# Tuning an antibody Fv against an ECF-type sigma factor

The target was an RNA polymerase ECF-type sigma factor from the FCB group: MNKFRGCATARVMPDRDDEFVQLVRENDVRLRKICRVYADNTEAQRDLYQDILVELWRSFSSFERDAQPGTWLYRVALNTALSHDRSRAVRNEATLDADHPVWTDGVSRPDKRLDRDEKLDRLYAAIDRLDDVDKALVMMYLDEKSYREMGDVLGLSESHVGVKLHRVKNKLASWLEAPPA

The starting antibody Fv, numbered sequentially along each chain, was: VH: EVQLQESGPSLVKPSQTLSLTCSVTGDSISRKQVSWIRKFPGNKLEYMGYIESDGDTEYHPSLKSRISITRDTSKNQHYLQLSSVTTEDTATYYCANRQARYWGEGTLVTVSA VL: DIVLTQSPATLSVTPGDSVSLSCRASQSIDKLVHWYQQKSHESPRLLIKYAKLLASGIPSRFSGSGSGTDFTLSINSVETEDFGMYFCQQRLDEPYTFGGGTKLEIK

Backbone model:
């Protein structure tokens, strides 16, 4: 009946690989938002996502659990994105028809977005206008990170975070009050 | 890919206004956000100013009284005007996108009597 | 204005040497510094973003470090194509100002 009780202790211990996969799954939406902001098209977004996963994996073995996993993940993902060339993957579209969107693979694509997601699309289009550091600040601000956490991720003082965010929020407010085209 | 190209006169007399055009191709954000930089004899670079997507400008304080950066979004052109030039304004003038990832070829402007 | 002071003004080296170029800011700019290379008759080329992030297509022999007011660009094993001008630029406050430059030349 309980002949596997000794094995249960070994099987209860989390495997490091399983812990990594779970952490990535828990943050998939966040990682995809970062990729949308820092890459120009679906192919470039997939390339950036893969680059982020590689860097997360490389640094995961040295990640100490003293820090919050979400802050560590932001640091790795945003630093990878900040080094990224926005248009790098666009050059790989040579085999696609110019009349068709890159994402028309029905097997790998979910259903069309809901109409209320149009407001989110306008927001991300506005964020795209910002300098790359300001993009990162806004994304962390919308994800309710503190000024201290933003500074830790980006290597900025809290005072510089506050000044930059104030200015950026004013720009975004102005852009988002304009009627859509 | 973003491409930028400066154009304008290569010789300007002291006290006149230097006027340059930057023609930009590429994505819509890069076409709206342009910086102007100049390189003096002696290899010193000066960031002159920048225009944002909404038309807001930021100028180097030492130039603020003499500089104007404007654009025509229908032509994808940006314009630099620098008034009351002296021989110290002789430089190679560049336009670049906001991230300074892409630069024009530069145009030498000589201010001479 | 944020003033960036680069040193030395000129650095003469032999290909294969490793070198370090200094950029010092008049106030803290956190990690918000970019580095550019400009060879004769060419436009500037972005090398390093935000103190330490290599720009796309830049060889790994280039690296950046520093925070606050003191920044370094390092070239491990200088190659003949590396000779030219190097500029730092602060990205804390617009307009984004440049340092005075360092000329890297063959000994």
């Amino acid at each position: 009946m309980n002949k596997f009780r000794g094995c249960a202790t070994a099987r209860v211990m989390p495997d490091r690989d399983d812990e990594f996969v779970q952490l990535v799954r828990e943050n998939d939406v966040r990682l995809r938002k970062i990729c949308r902001v820092y890459a120009d098209n679906t192919e470039a977004q997939r390339d950036l996502y893969q680059d982020i996963l590689v860097e997360l994996w490389r640094s995961f073995s040295s990640f100490e659990r003293d820090a919050q996993p979400g802050t560590w993940l932001y640091r790795v993902a945003l630093n990878t994105a900040l080094s990224h060339d926005r248009s790098r993957a666009v050059r790989n579209e040579a085999t696609l028809d110019a009349d068709h969107p890159v994402w028309t693979d029905g097997v790998s694509r979910p259903d069309k977005r809901l109409d209320r997601d149009e407001k989110l699309d306008r927001l991300y289009a506005a964020i795209d206008r910002l300098d790359d550091v300001d993009k990162a600040l806004v994304m962390m601000y919308l994800d309710e990170k503190s000024y201290r956490e933003m500074g830790d991720v980006l290597g900025l003082s809290e005072s510089h975070v506050g000044v930059k965010l104030h200015r950026v929020k004013n720009k975004l407010a102005s852009w988002l009050e304009a009627p859509p085209a | 890919e973003v491409q930028l190209q400066e154009s304008g006169p290569s010789l300007v007399k002291p006290s006149q206004t230097l006027s340059l055009t930057c023609s930009v191709t590429g994505d819509s954000i890069s076409r709206k956000q342009v910086s102007w930089i100049r390189k003096f004899p002696g290899n010193k670079l000066e960031y002159m100013g920048y225009i944002e997507s909404d038309g807001d400008t930021e100028y180097h304080p030492s130039l603020k009284s003499r500089i104007s950066i404007t654009r025509d979004t229908s032509k994808n052109q940006h314009y630099l005007q620098l008034s009351s030039v002296t021989t110290e304004d002789t430089a190679t003038y560049y336009c670049a996108n906001r991230q300074a990832r892409y630069w024009g070829e530069g145009t030498l402007v000589t201010v001479s009597a | 204005d944020i003033v960036l002071t680069q040193s030395p003004a000129t650095l003469s080296v032999t290909p294969g040497d490793s070198v370090s170029l200094s950029c010092r800011a008049s106030q803290s700019i956190d990690k918000l510094v970019h580095w550019y290379q400009q060879k004769s008759h060419e436009s500037p080329r972005l090398l390093i973003k935000y103190a330490k992030l290599l720009a796309s297509g830049i060889p790994s022999r280039f690296s950046g470090s520093g925070s606050g007011t003191d920044f370094t660009l390092s070239i491990n094993s200088v190659e003949t194509e590396d000779f030219g001008m190097y500029f730092c630029q602060q990205r804390l406050d617009e307009p984004y100002t440049f340092g005075g430059g360092t000329k890297l030349e063959i000994k």

Every structure and binding outcome described here was predicted by computer, not measured.

Variant 1. Basically, heavy-chain R101K together with light-chain R91L pushed predicted binding sharply downward. In the starting design, which served as the first template, heavy-chain R101 in CDR-H3 formed a salt bridge with target D85, and light-chain R91 in CDR-L3 formed another with target D131. Lysine kept the positive charge, whereas leucine removed it. The variant had no reliable pose, and the loss could not be assigned to either substitution alone.

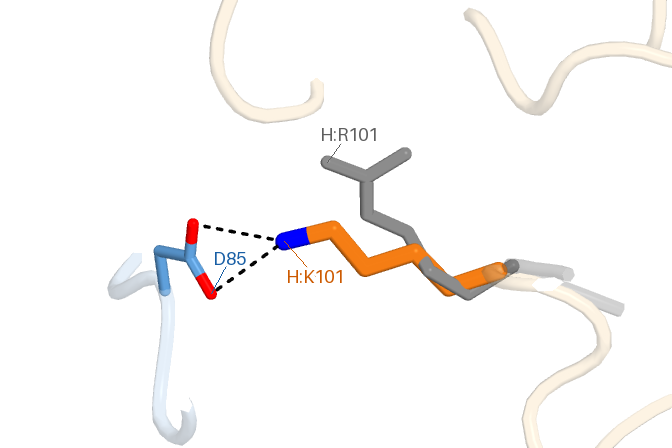
Heavy-chain R101K beside target D85, with the old side chain in gray, the new one in orange and the target residue in blue. In every panel, a dashed line is a polar contact in that particular model; a bond that most other predictions lack is treated as absent in the text.

Variant 2. What happened to predicted binding with heavy-chain E58W was that it fell steeply. This CDR-H2 glutamate had made no steady contact with the target, yet with tryptophan in its place the complex could not be modelled confidently. The added bulk or lost charge may have mattered, but the contacts offered no explanation.

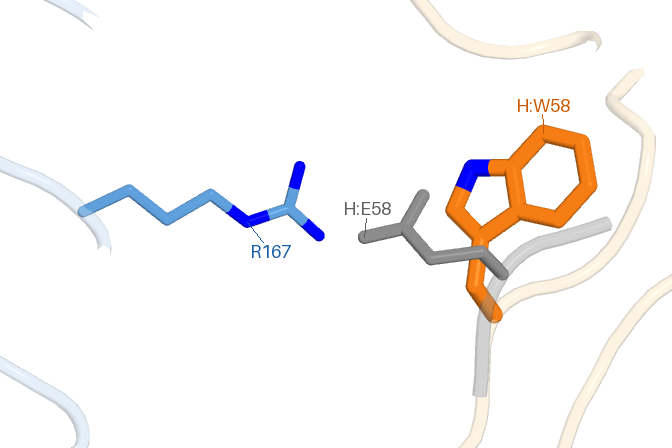
Heavy-chain E58W, laid onto the template's pose, with target R167.

Variant 3. Were heavy-chain S53N and light-chain R91H adopted, the target would be expected to be held more weakly. The CDR-H2 serine had only grazed target R129, while the arginine had paired with target D131. Histidine is shorter and mostly neutral, so a lost salt bridge was a plausible cause, although the pose was uncertain and the two substitutions were not separated.

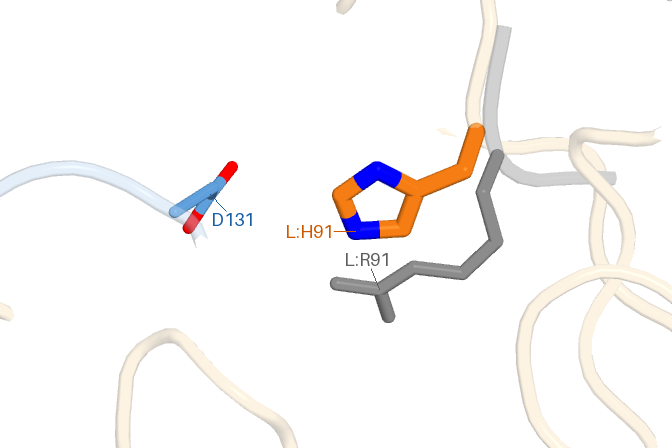
Light-chain R91H with target D131.

Variant 4. In essence, light-chain E94Y drove modelled binding far lower. This CDR-L3 glutamate had no consistent partner on the target, and the tyrosine version found no dependable placement, so no particular contact accounted for the drop. As in variant 2, trading an acid for a large aromatic proved costly at a position that had looked free.

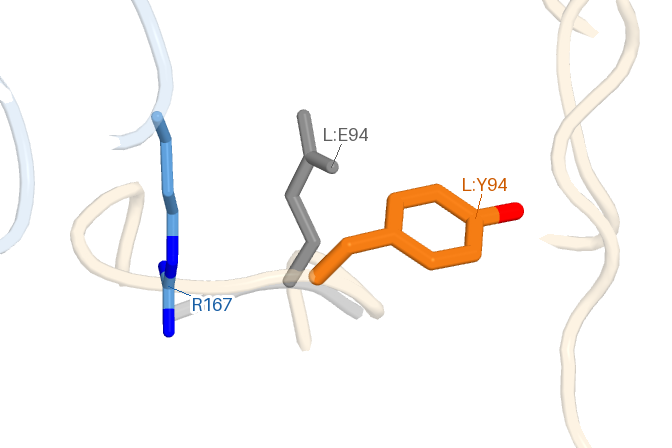
Light-chain E94Y with target R167.

Variant 5. What light-chain Y50R did to computed binding was to cut it severely. In the template, this CDR-L2 tyrosine rested against target L82 and V133, both hydrophobic. Arginine replaced a flat ring with a flexible, charged side chain, probably a poor match for that greasy patch, and the prediction no longer settled on a trustworthy complex.

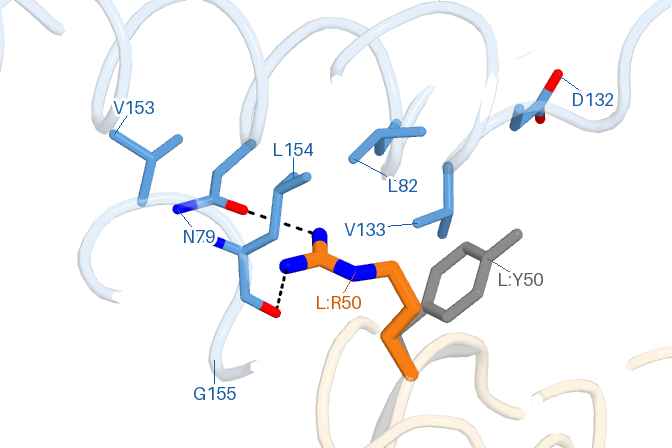
Light-chain Y50R among target residues including N79, L82, D132 and V133.

Variant 6. Had light-chain R91K been adopted, the predicted hold on the target would have been weaker. Lysine preserved the charge that had paired with target D131, but the pose still became unreliable. Because this substitution came alone, it suggested that charge was not enough, and that the salt bridge depended on arginine's longer reach or its forked, hydrogen-bonding tip.

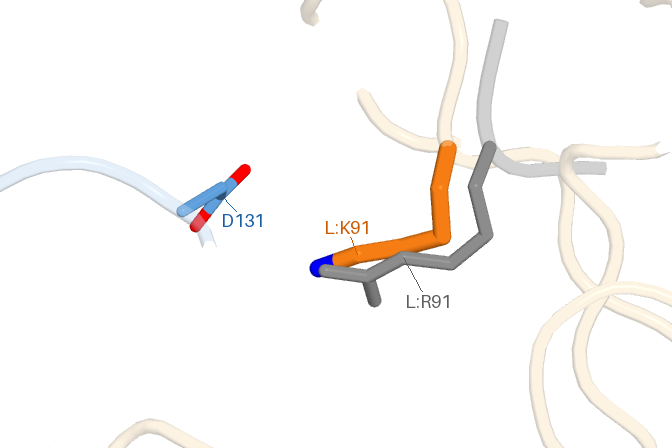
Light-chain R91K with target D131.

Variant 7. Put simply, light-chain Y50S sent predicted binding a long way down. Serine retained a hydroxyl but gave up the ring that had covered target L82 and V133, and no convincing pose emerged. With both a long charged residue and a small polar one faring badly here, the aromatic surface seemed to be the useful part.

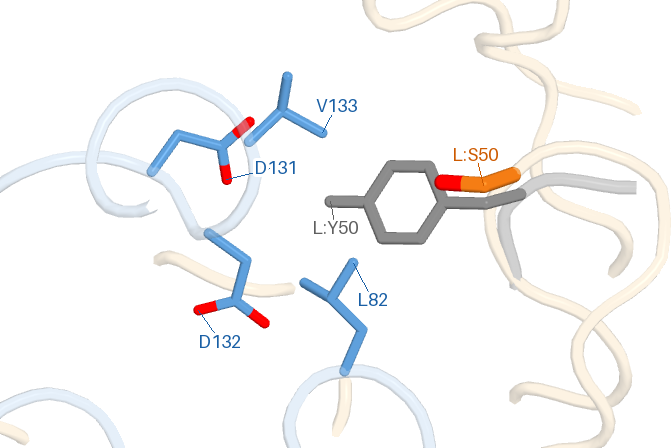
Light-chain Y50S with target L82, D131, D132 and V133.

Variant 8. What happened with light-chain K31N/L92G was that modelled binding dropped heavily. Light-chain K31 in CDR-L1 had lain against target G155, and light-chain L92 in CDR-L3 against target H160. Both replacements offered less surface for packing, and glycine may also have loosened its loop. The complex was too uncertain to read, and neither substitution could be singled out. The starting design remained the template.

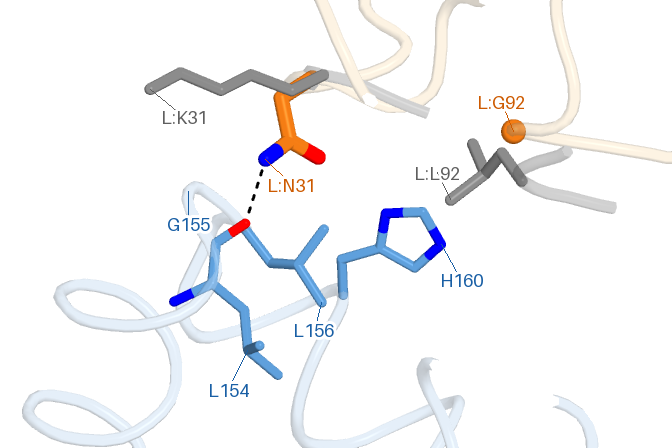
Light-chain K31N/L92G with target L154, G155, L156 and H160.

Variant 9. With heavy-chain Q99E adopted, the target was predicted to be held more tightly. The CDR-H3 glutamine had only brushed target D131. Glutamate, similar in shape but negative, sat close to target D132, where like charges would ordinarily repel. The contacts therefore did not explain the gain, but this variant became the template.

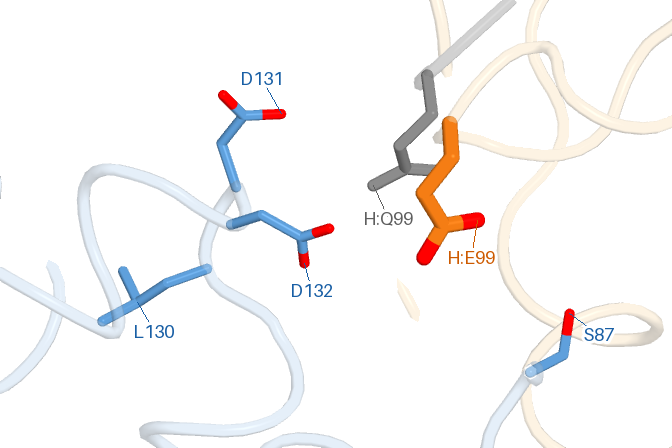
Heavy-chain Q99E with target S87, L130, D131 and D132.

Variant 10. Basically, light-chain K52S/A55L pushed computed binding upward. In CDR-L2, position 52 had no steady target contact before or after, while the new leucine at 55 lightly touched target L82 and S83. Elsewhere, light-chain L53 gained packing against target S83, heavy-chain R98 settled against target D131, and heavy-chain Q33 recovered a hydrogen bond to the target R129 backbone seen in the starting design. Heavy-chain R101 lost its salt bridge with target D85. The benefit may have come from a small reseating of the whole interface, and both substitutions entered the template with neither individually credited.

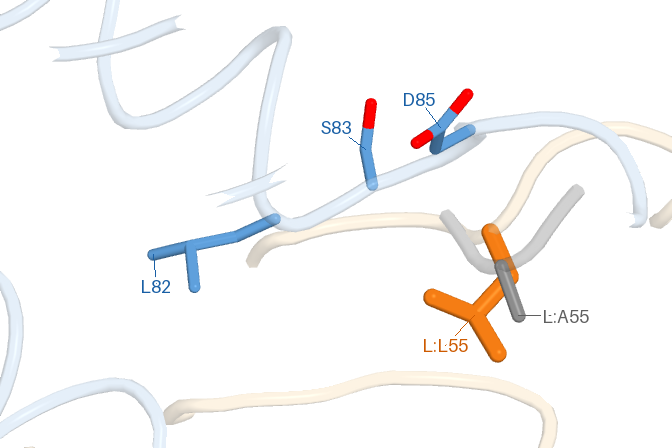
Light-chain A55L with target L82, S83 and D85.

Variant 11. What heavy-chain S28T plus light-chain L92Y did to predicted binding was to lower it drastically. The CDR-H1 serine had lacked a steady partner, whereas the leucine had leaned on target H160. Tyrosine may have been too bulky for that spot, but the variant gave no credible pose, and the threonine could not be ruled out as a cause.

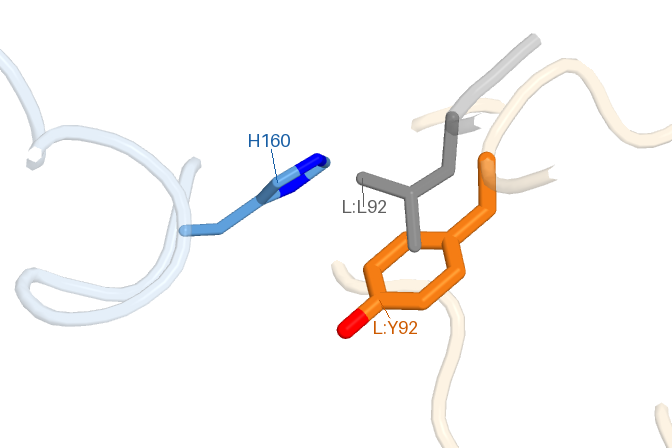
Light-chain L92Y with target H160.

Variant 12. Were light-chain D30E adopted, the modelled grip on the target would be far weaker. This CDR-L1 aspartate had nestled against target L156 and H160 while hydrogen bonding to H160 and the backbone of target S157. Glutamate carried the same charge just one methylene farther out, yet confidence in the pose disappeared. Those hydrogen bonds probably demanded a precise side-chain length.

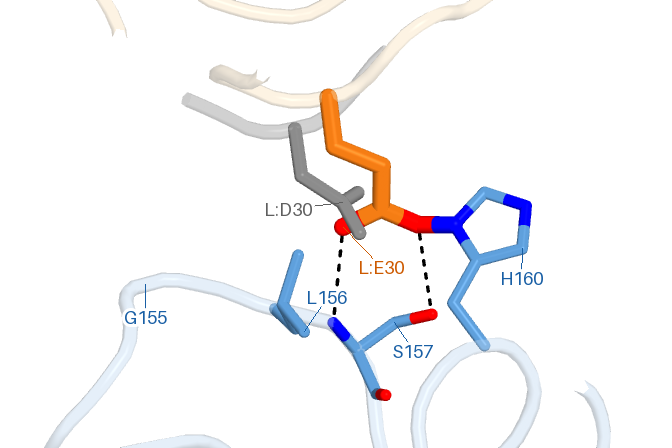
Light-chain D30E with target G155, L156, S157 and H160.

Variant 13. In short, light-chain L53F pushed predicted binding steeply downward. The CDR-L2 leucine had fitted against target N79, L82 and S83, and phenylalanine kept N79 and L82 but lost S83. Light-chain L32 gained contact with target V133, while heavy-chain Q33 lost its hydrogen bond to the target R129 backbone and heavy-chain R98 came off target D131. The larger, rigid ring may have shifted the antibody at the heavy chain's expense.

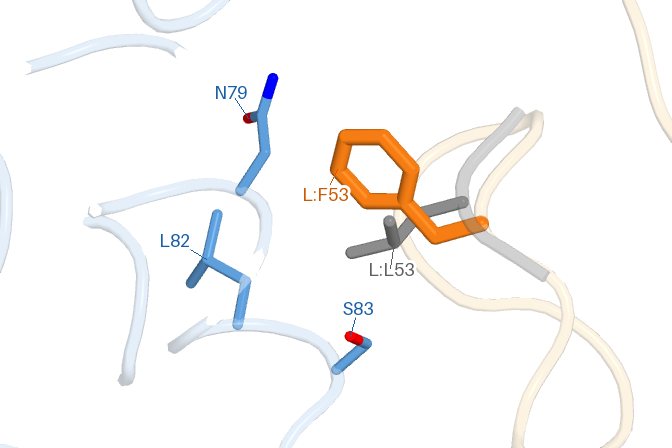
Light-chain L53F with target N79, L82 and S83.

Variant 14. What happened to computed binding with light-chain D30Q was that it plunged. Glutamine can form hydrogen bonds, but no reliable pose showed it replacing those that aspartate had made with target S157 and H160. Glutamate and glutamine differ in charge and share their extra length, which again pointed to length as the likely problem.

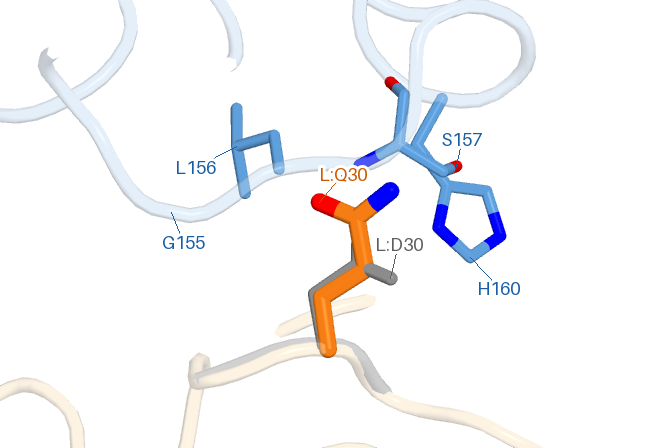
Light-chain D30Q, laid onto the template's pose, with target G155, L156, S157 and H160.

Variant 15. Had light-chain L53F/L55A been adopted, the target would have been held much more weakly, according to the prediction. This time phenylalanine reached target N79, L82 and S83, while the restored alanine gave up leucine's faint contacts. Heavy-chain R101 regained its salt bridge with target D85, heavy-chain E52 met target W175, and light-chain L32 met target V133, but heavy-chain R98 again left target D131. The added contacts did not rescue a design carrying phenylalanine here.

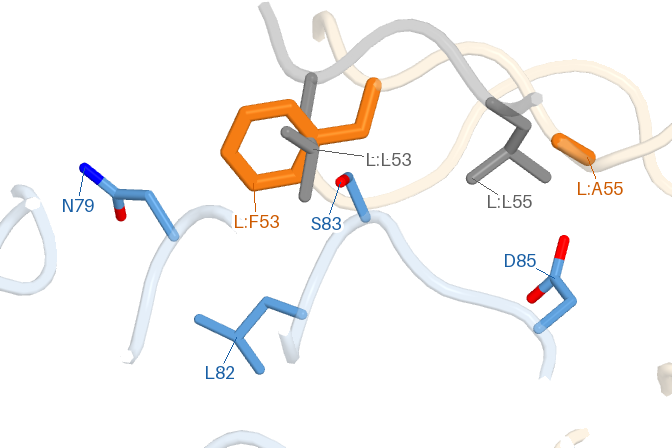
Light-chain L53F/L55A with target N79, L82, S83 and D85.

Variant 16. Essentially, light-chain L53R drove modelled binding sharply lower. Arginine lay against target N79 and hydrogen bonded to its backbone and side chain, as well as to target S83, but it abandoned the hydrophobic contact with target L82. Heavy-chain R98 also lost its packing with target D131, as in both phenylalanine variants. That shared loss suggested that larger residues here disturbed how the antibody sat, and the template kept its leucine.

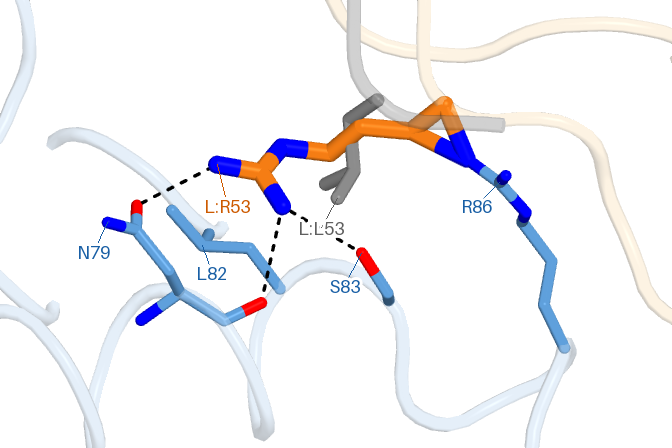
Light-chain L53R with target N79, L82, S83 and R86.

Variant 17. What happened to predicted binding with heavy-chain E52D was that it went up. The CDR-H2 glutamate had formed a salt bridge with target K171, whereas the shorter aspartate packed against target R129 and paired with its charge. Heavy-chain Q33 moved its hydrogen bond from the backbone of target R129 to that of D128, heavy-chain I29 gained contact with target D40, and heavy-chain Y102 hydrogen bonded to target S87. The shorter acid apparently let the heavy chain settle more favorably, and the substitution was kept.

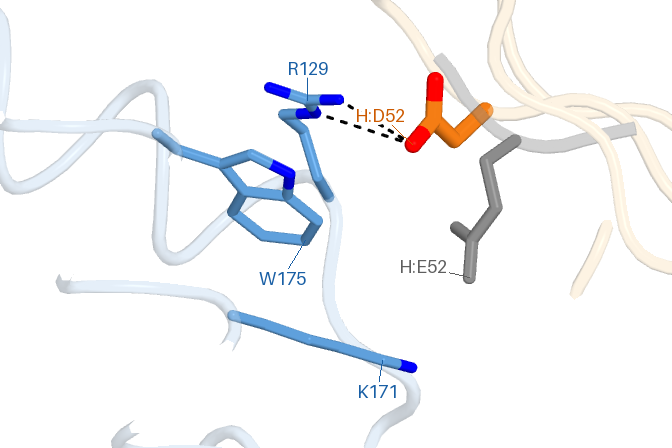
Heavy-chain E52D with target R129, K171 and W175.

The best design overall was variant 17, which carried heavy-chain E52D/Q99E and light-chain K52S/A55L and was predicted, with a confident interface, to bind far better than the starting Fv: VH: EVQLQESGPSLVKPSQTLSLTCSVTGDSISRKQVSWIRKFPGNKLEYMGYIDSDGDTEYHPSLKSRISITRDTSKNQHYLQLSSVTTEDTATYYCANREARYWGEGTLVTVSA VL: DIVLTQSPATLSVTPGDSVSLSCRASQSIDKLVHWYQQKSHESPRLLIKYASLLLSGIPSRFSGSGSGTDFTLSINSVETEDFGMYFCQQRLDEPYTFGGGTKLEIK

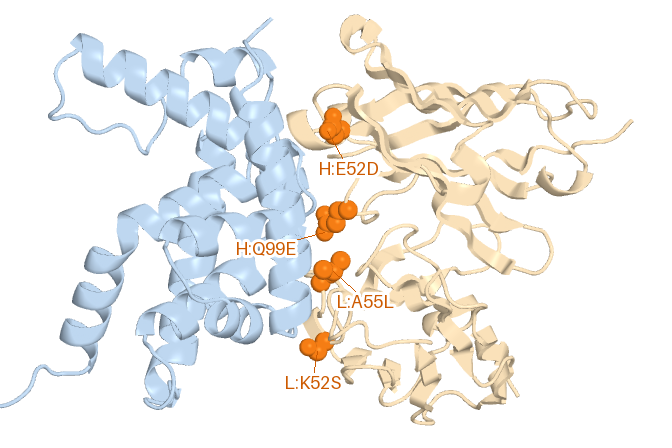
The whole final complex, with the target in pale blue, the binder in pale orange and the side chains that differ from the start as orange spheres.

On the light chain, the predictions favored a close fit of size and shape. That meant a short acid at position 30 for target S157 and H160, an aromatic ring at 50 over target L82 and V133, leucine at 53 against target N79, L82 and S83, and arginine at 91 for target D131. Light-chain K31 against target G155, L92 against target H160, and the S52 and L55 pair were also preferred, though only on evidence from combined substitutions. In the final model, light-chain K49 and D93 added salt bridges to target D132 and R167, respectively.

On the heavy chain, the predictions favored acids facing the target's arginines. Heavy-chain D52, D54 and D56 all paired with target R129. Heavy-chain E99, although still near target D132, bridged to target R86 in the final model, a possible reason for its benefit. Hydrogen bonds completed this side, from the CDR-H1 backbone to target D40, from heavy-chain Q33 and R98 to the backbone of target D128 and R129, and from heavy-chain R101 and Y102 to the target stretch between S83 and S87.

The predictions argued against lengthening light-chain D30, enlarging light-chain L53, removing the ring of light-chain Y50, replacing light-chain R91 even with lysine, or putting large aromatics at heavy-chain E58 or light-chain E94. Above all, they favored side chains with suitable reach as well as suitable charge, since a single methylene changed the computed outcome at both light-chain 30 and heavy-chain 52.